Scientist: The target is the peptidase S24/S26A/S26B/S26C domain-containing protein from Sodalis: MNERPSTLANNGHRVLLETLYYGEANATYLMRACEASVTCGIRAGALLVVDPGAEPRDGSIVVIQTGEDLSLRRLRQRPEKYLENLDAPDDILPWPDEDTVQSGIICWGILIYTVNGEPAQ

The starting nanobody, numbered sequentially along its chain, is: EVQLVESGGGLVQPGGSLTLSCAASGFTFSSYIMAWYRQAPGKKRELVAAIFSSGSTIYMDSVKGRFTISRDNAKNSVYLQMNSLRAEDTAVYYCARLGTGYNPDRSWGQGTLVTVSS

Predicted structure:
């Protein structure tokens, strides 16, 4: 009785890692959006540039890992940090801090650019 | 099995007060963000208030200053004190356990009806 489905994908706005830039000092992730976000202007198939070294702040869109999946969420800090679904802000997950074995969430970095592609418009 | 059982709903006049309670079982209560949502007829379910493990809280704008969410980790319970009630607060109120990375689905109680009417 448990699994009557959430009408949303459990992970929200999934992304797939495509490529890393291999620098000894820097990594930048290139990821592909699996799903659109109307609120954030992200089309399905968009190329996403993710910076693992930036400090996220209120309003940042971040890539999080839950289990084996990567997805986008928005960081809010009011007053505590938490993660909102991009298009459903009442769908909240906890922010992963150093004491959060219970969260099961790993932050990969901040989305800094979105490149929307238009395959054969 | 996660169980969330709300109580305390009823009929109240505008300007009145009610306290909702939610008894939780089947999980490590103190580790989760707990929340109250509500759903008025013809409307989507919306977040009213949430309380973090730390005790920090968030509220929807329309209830700030009138509603207070609290938790008692020893009793596995979460509460919603509702003051200065208005007709637009009429809804079914749901206790919720918010998700984590291990289990991102929210868990819901059965709901308790609050009717604000003169």
């Amino acid at each position: 009785m448990n699994e009557r489905p959430s009408t949303l994908a459990n992970n929200g706005h999934r992304v797939l890692l495509e490529t890393l830039y291999y620098g000894e000092a820097n990594a930048t992730y290139l990821m592909r959006a699996c799903e659109a976000s109307v609120t954030c202007g992200i089309r399905a198939g968009a190329l996403l540039v993710v910076d693992p070294g930036a400090e996220p702040r209120d309003g940042s869109i971040v890539v999080i890992q839950t289990g084996e999946d990567l997805s986008l969420r928005r960081l809010r800090q009011r007053p505590e940090k938490y993660l909102e679904n991009l298009d459903a802000p009442d769908d909240i997950l906890p922010w992963p801090d150093e004491d959060t074995v219970q969260s099961g969430i790993i932050c990969w970095g901040i989305l800094i650019y979105t490149v929307n592609g238009e395959p054969a418009q | 099995e996660v169980q969330l059982v709300e109580s305390g709903g009823g009929l109240v006049q505008p300007g009145g007060s009610l306290t909702l309670s939610c008894a939780a079982s089947g999980f490590t209560f103190s580790s989760y963000i707990m929340a109250w949502y509500r759903q008025a007829p013809g409307k989507k379910r919306e977040l009213v208030a949430a309380i973090f493990s730390s005790g920090s809280t968030i509220y929807m704008d329309s209830v700030k200053g009138r509603f207070t969410i609290s938790r008692d980790n020893a009793k596995n319970s979460v509460y919603l004190q509702m003051n200065s009630l208005r007709a637009e607060d009429t809804a079914v109120y749901y206790c919720a356990r918010l998700g984590t990375g291990y289990n991102p689905d929210r868990s819901w109680g059965q709901g308790t009806l609050v009717t604000v009417s003169s």

Colleague: All the structures and outcomes here are computed predictions about the binding interface, not measurements.

Scientist: The first step is Gly99→Ile + Arg106→Lys, in the binder's CDR3. Gly99 grazes target Ile92, Leu93 and Pro94, while Arg106 hydrogen-bonds to the backbone of target Asp90 and rests against Asp91. What happens?

Colleague: Predicted affinity is far lower, and no reliable binding arrangement emerges. Isoleucine may crowd the loop, or lysine may fail to reproduce arginine's hydrogen bonding.

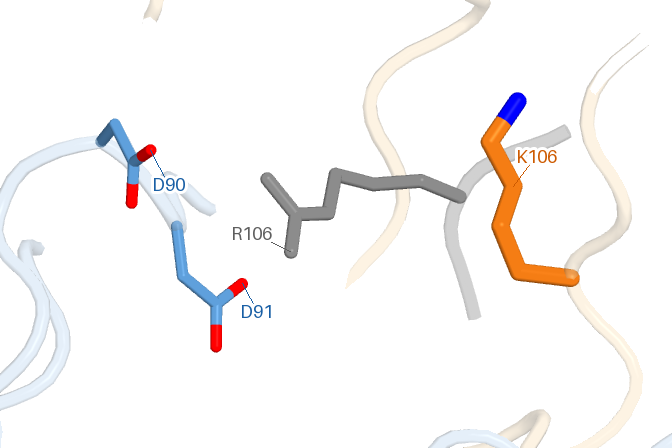
Arg106→Lys is overlaid on the baseline pose near target Asp90 and Asp91, with the old side chain gray, the new one orange and target residues blue. The close-ups each come from a single predicted structure, whose polar contacts are dashed; the description keeps to bonds found in a majority of the models.

Scientist: What about Tyr102→Phe + Pro104→Val? In CDR3, Tyr102 lies along target Val101 through Gly104 and hydrogen-bonds to the Val101 backbone. Pro104 meets target Asn10.

Colleague: This gives much lower predicted affinity, with no dependable pose. Phenylalanine lacks the hydroxyl and valine lacks proline's backbone restraint, but their effects cannot be separated.

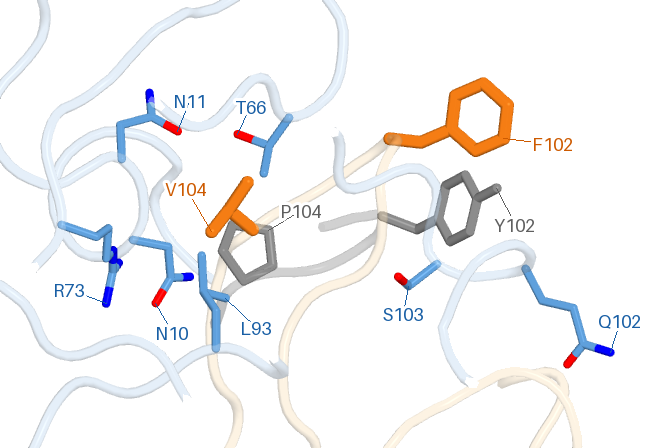
Tyr102→Phe + Pro104→Val is shown with target Asn10, Gln102 and Ser103.

Scientist: And Gly99→Pro + Gly101→Ala? Binder Gly99 makes only glancing contact, while Gly101 shares a backbone hydrogen bond with target Ser103.

Colleague: Predicted affinity drops steeply, and the binder's placement is uncertain. Glycine allows backbone angles that other residues resist, so CDR3 may lose its shape.

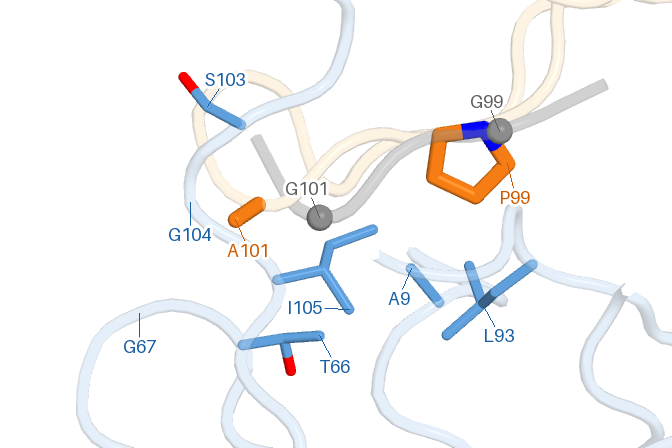
Gly99→Pro + Gly101→Ala appears near target Leu93, Ser103 and Gly104.

Scientist: Next is Ser31→His + Asp105→Asn. Ser31 in CDR1 sits against target Gln102, and Asp105 in CDR3 just reaches target Asn10.

Colleague: Predicted affinity is about unchanged, so the baseline stays. His31 brushes target Val101, and Asn105 hydrogen-bonds to the backbone of target Ser6 and contacts Thr7. Binder Tyr102 loses its hydrogen bond to target Val101, so gains and losses may cancel.

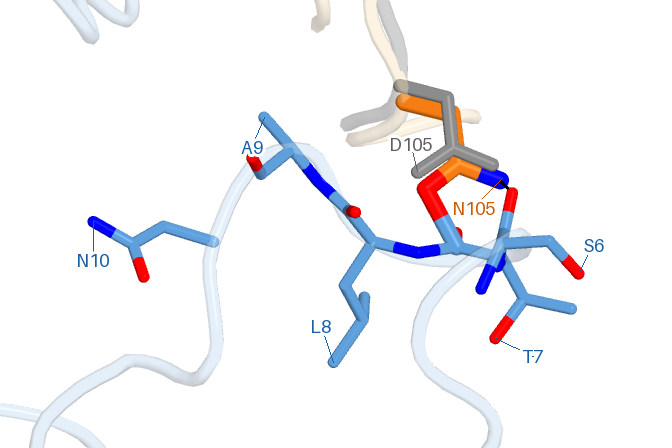
Asp105→Asn is shown beside target Ser6, Thr7 and Asn10.

Scientist: How does Thr57→Val + Arg106→Gly fare? Thr57 in CDR2 skims target Arg78 and Pro79, and binder Arg106 engages target Asp90 and Asp91.

Colleague: Far lower predicted affinity results, without a trustworthy pose. Glycine removes the whole arginine side chain, a plausible cost, though losing threonine's hydroxyl could also matter.

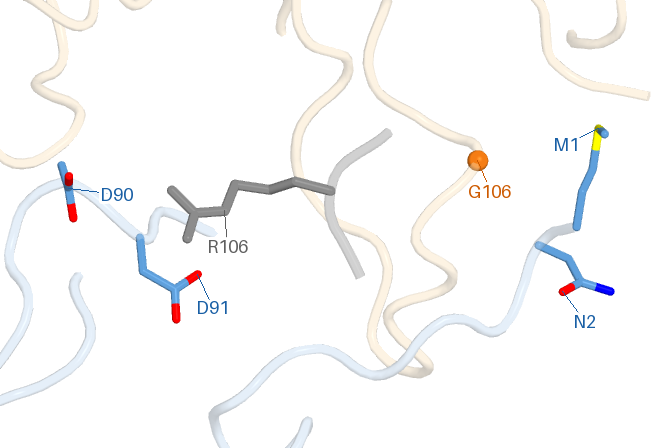
Arg106→Gly is overlaid on the baseline pose near target Asp90 and Asp91.

Scientist: Take Ile58→Pro + Gly99→Ala. Ile58 in CDR2 leans on target Arg78 and Tyr82, and binder Gly99 lies near target Leu93.

Colleague: Predicted affinity is much lower, and the complex is poorly defined. Proline removes a backbone hydrogen-bond donor and may distort the end of CDR2, while even a methyl group might be unwelcome at 99.

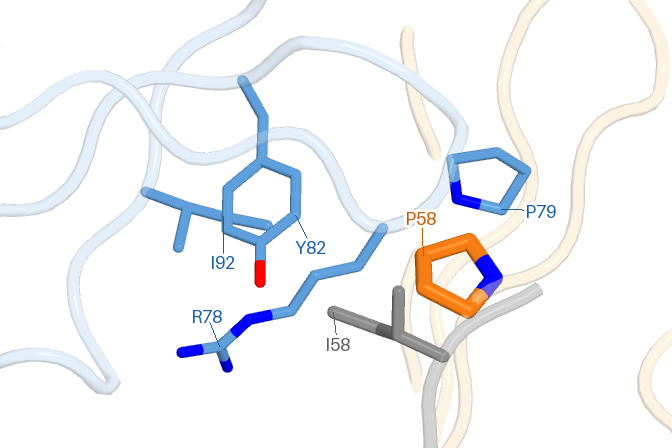
Ile58→Pro appears with target Arg78, Pro79 and Tyr82.

Scientist: What of Phe52→Ile + Gly99→Val? Phe52 in CDR2 presses against target Glu80 and Tyr82, whereas binder Gly99 hardly touches the target.

Colleague: The pair sharply lowers predicted affinity and leaves no credible pose. A branched side chain may poorly replace a flat ring against target Tyr82, and valine may strain CDR3.

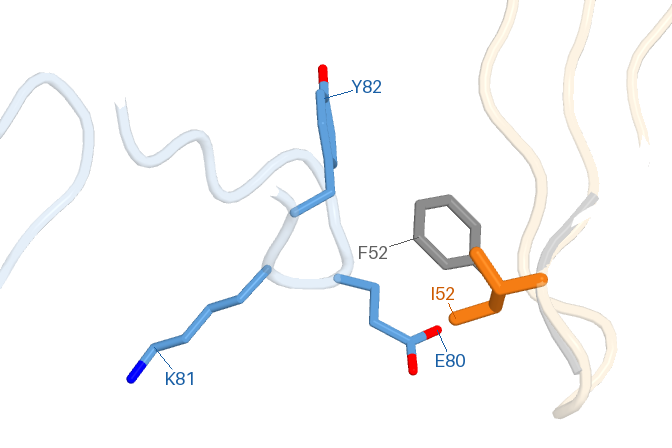
Phe52→Ile is placed on the baseline pose beside target Glu80 and Tyr82.

Scientist: Then Ile58→Tyr + Arg106→Asn, where the isoleucine contacts target Arg78 and Tyr82, and the arginine contacts target Asp90 and Asp91?

Colleague: Predicted affinity falls a long way, and the new contacts cannot be trusted. Tyrosine could be too bulky, or asparagine too short to reach the target backbone.

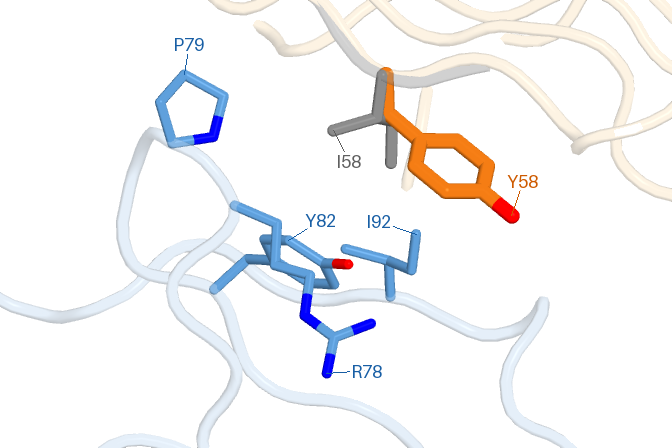
Ile58→Tyr is overlaid on the baseline pose near target Arg78, Pro79 and Tyr82.

Scientist: Phe52→Leu + Ile58→Thr changes binder residues that both touch target Tyr82. What follows?

Colleague: Much lower predicted affinity, with no settled pose. Both replacements offer less nonpolar surface, which may leave the target's tyrosine ring poorly covered.

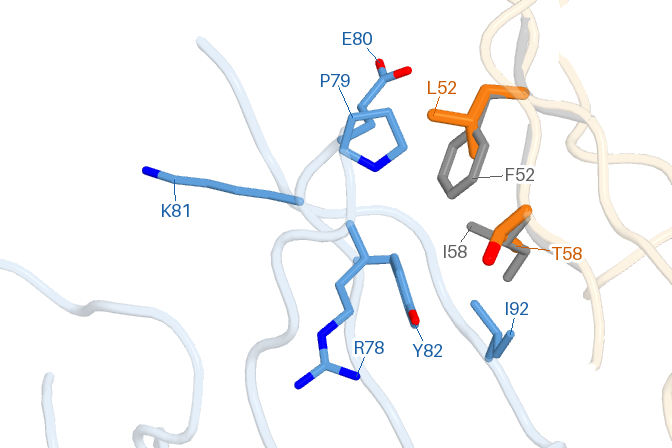
Phe52→Leu + Ile58→Thr is placed on the baseline pose with target Arg78, Glu80 and Tyr82.

Scientist: Consider Ile58→Leu + Tyr102→Asp. Binder Ile58 meets target Arg78 and Tyr82, and binder Tyr102 covers target Val101 through Gly104, bonding to the Val101 backbone.

Colleague: Predicted affinity is far higher, and both mutations enter the baseline. Leu58 sits against target Pro79 and Tyr82, and binder Phe52 and Ser56 also gain contact with Pro79. Asp102 only grazes target Ser103 and Gly104. Packing is lost between binder Ser56 and target Glu80, and between binder Thr100 and target Ser103.

Leucine is as hydrophobic as isoleucine but branches farther from the backbone, which may let CDR2 settle around the target's proline. The contacts don't explain any benefit from aspartate, and neither mutation can be credited alone.

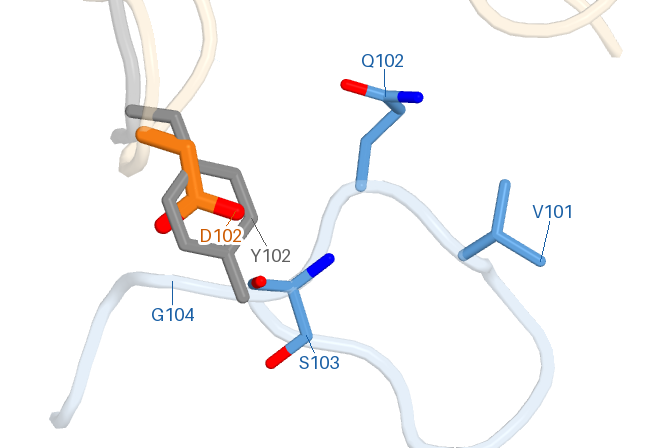
Tyr102→Asp is shown beside target Val101 through Gly104.

Scientist: From that baseline comes Gly101→Thr + Asp105→Tyr. Binder Gly101 now lightly touches target Thr66, Gly104 and Ile105, and binder Asp105 skims target Leu8, Ala9 and Asn10.

Colleague: Predicted affinity is higher, making this the baseline. The pose shifts, bringing Thr101 against target Leu93 and Pro96, and Tyr105 against target Pro5 and Asn10. Binder Pro104 gains contact with target Leu93, and binder Arg106 forms a salt bridge with target Asp91. Threonine's methyl group suits nonpolar neighbors and aromatic rings sit well on proline, so either mutation, or both, may turn loose contact into snug packing.

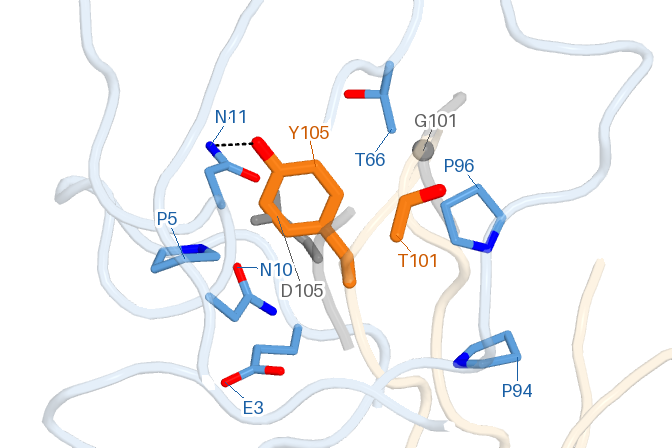
Gly101→Thr + Asp105→Tyr appears with target Pro5, Asn10 and Pro96.

Scientist: What does Phe52→Leu + Gly99→Tyr do? Binder Phe52 now spans target Pro79, Glu80 and Tyr82, while binder Gly99 brushes target Leu93 and Pro94.

Colleague: It leaves predicted affinity far below the baseline, with no reliable pose. Tyrosine may not fit at 99, and leucine may cover less of the target than the ring does.

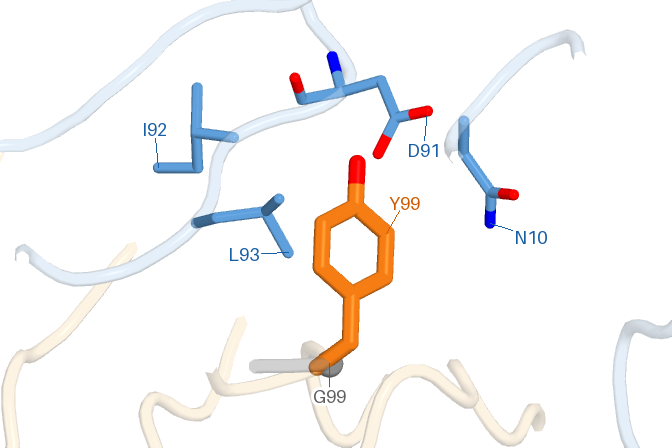
Gly99→Tyr is overlaid on the baseline pose near target Ile92 and Leu93.

Scientist: And Gly99→Pro + Pro104→Ile? The glycine just reaches target Leu93 and Pro94, and the proline nestles against target Asn10, Asn11 and Leu93.

Colleague: Predicted affinity is much lower, and the docking is uncertain. Adding a rigid ring at one point and removing it at another probably reshapes CDR3.

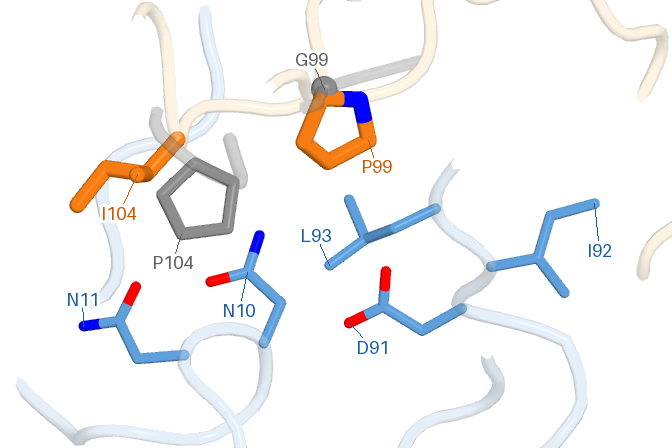
Gly99→Pro + Pro104→Ile is placed on the baseline pose beside target Asn10, Asn11 and Leu93.

Scientist: How about Ile33→Val + Pro104→Ser? Ile33 in CDR1 rests on target Pro94, and binder Pro104 on target Asn10, Asn11 and Leu93.

Colleague: The loss in predicted affinity is large, and no convincing complex forms. Valine shortens a hydrophobic side chain, and serine is more polar and flexible than proline, so either could loosen the packing.

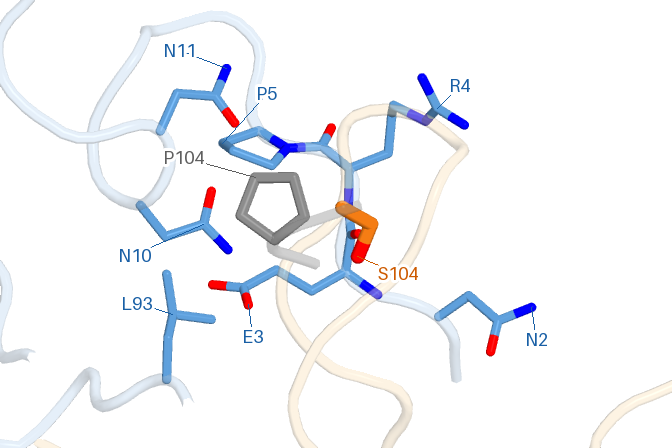
Pro104→Ser is overlaid on the baseline pose with target Asn10, Asn11 and Leu93.

Scientist: Next comes Gly99→Ser + Ser107→Arg. In CDR3, Gly99 skirts target Leu93 and Pro94, and Ser107 hydrogen-bonds to target Asn2.

Colleague: Predicted affinity comes out far lower, with the placement in doubt. Arginine may be too long to keep that hydrogen bond, or serine may restrict the backbone at 99.

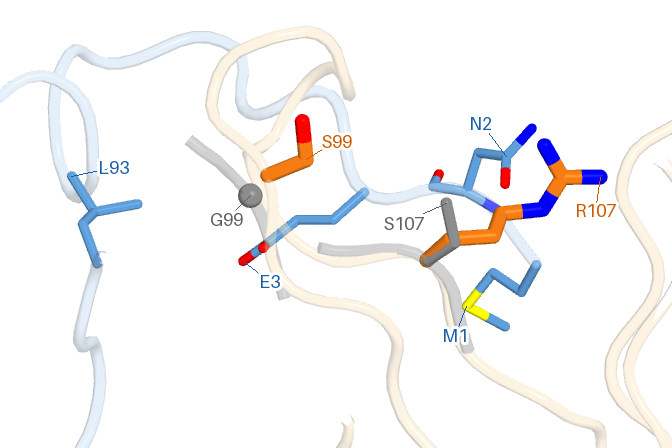
Gly99→Ser + Ser107→Arg is placed on the baseline pose near target Asn2 and Leu93.

Scientist: What about Leu58→Glu + Arg106→Gly? Binder Leu58 contacts target Pro79 and Tyr82. Binder Arg106 forms salt bridges with target Glu3 and Asp91, and its backbone hydrogen-bonds to Glu3.

Colleague: Predicted affinity is sharply lower, without a dependable pose. Glutamate puts charge against nonpolar rings and glycine cannot form salt bridges, so both may contribute.

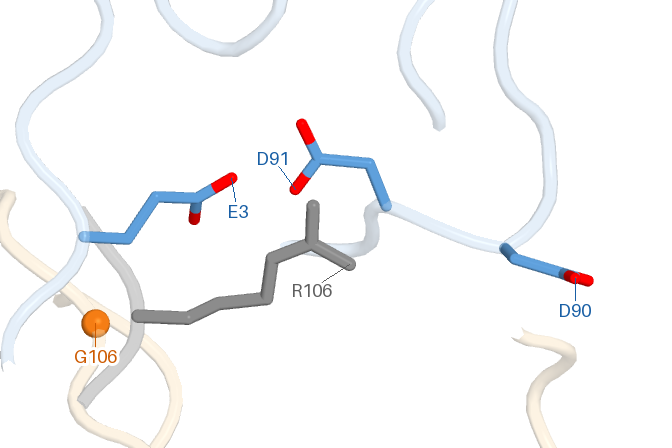
Arg106→Gly is overlaid on the baseline pose beside target Glu3, Asp90 and Asp91.

Scientist: Which design is best overall?

Colleague: The one carrying Ile58→Leu + Gly101→Thr + Tyr102→Asp + Asp105→Tyr, with a confidently modelled interface and far higher predicted affinity than the start: EVQLVESGGGLVQPGGSLTLSCAASGFTFSSYIMAWYRQAPGKKRELVAAIFSSGSTLYMDSVKGRFTISRDNAKNSVYLQMNSLRAEDTAVYYCARLGTTDNPYRSWGQGTLVTVSS

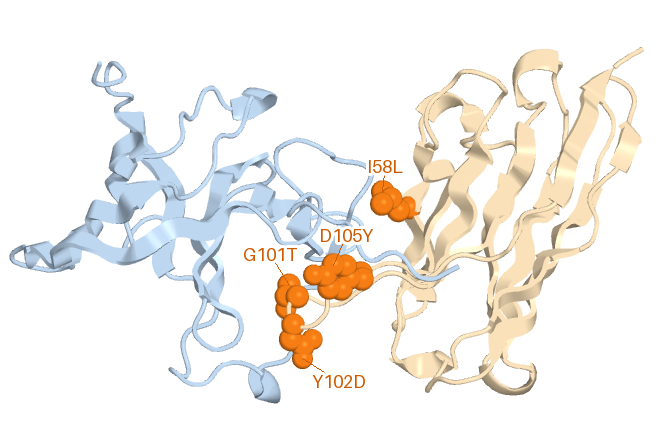
The whole final complex shows the target in pale blue, the binder in pale orange and the side chains that differ from the start as orange spheres.

Scientist: So what does this target want from a binder?

Colleague: In CDR2, the predictions favor aromatic Phe52 and aliphatic Leu58 around target Pro79 and Tyr82, with small polar Ser54 and Ser56 hydrogen-bonding to target Glu80. The binder's hydrophobic Ile33 and Leu98 cover target Pro94 and Ile92, while framework Tyr37 and Leu47 hold target Asp90.

In CDR3, they favor compact Thr101 and rigid Pro104 against target Leu93, aromatic Tyr105 against target Pro5, and positively charged Arg106 between target Glu3 and Asp91. Binder Ser107 and Trp108 add hydrogen bonds to target Asn2 and Met1. A ring at binder position 102 appears dispensable, at least alongside Leu58.

They argue against replacing binder Gly99, Phe52, Pro104 or Arg106, and against proline, tyrosine, threonine or glutamate at 58. Those warnings are inferences, since every mutation comes paired with another. Still, every step that replaces Gly99 has far lower predicted affinity, which suggests that a residue making little contact can be worth keeping for the loop shape it allows.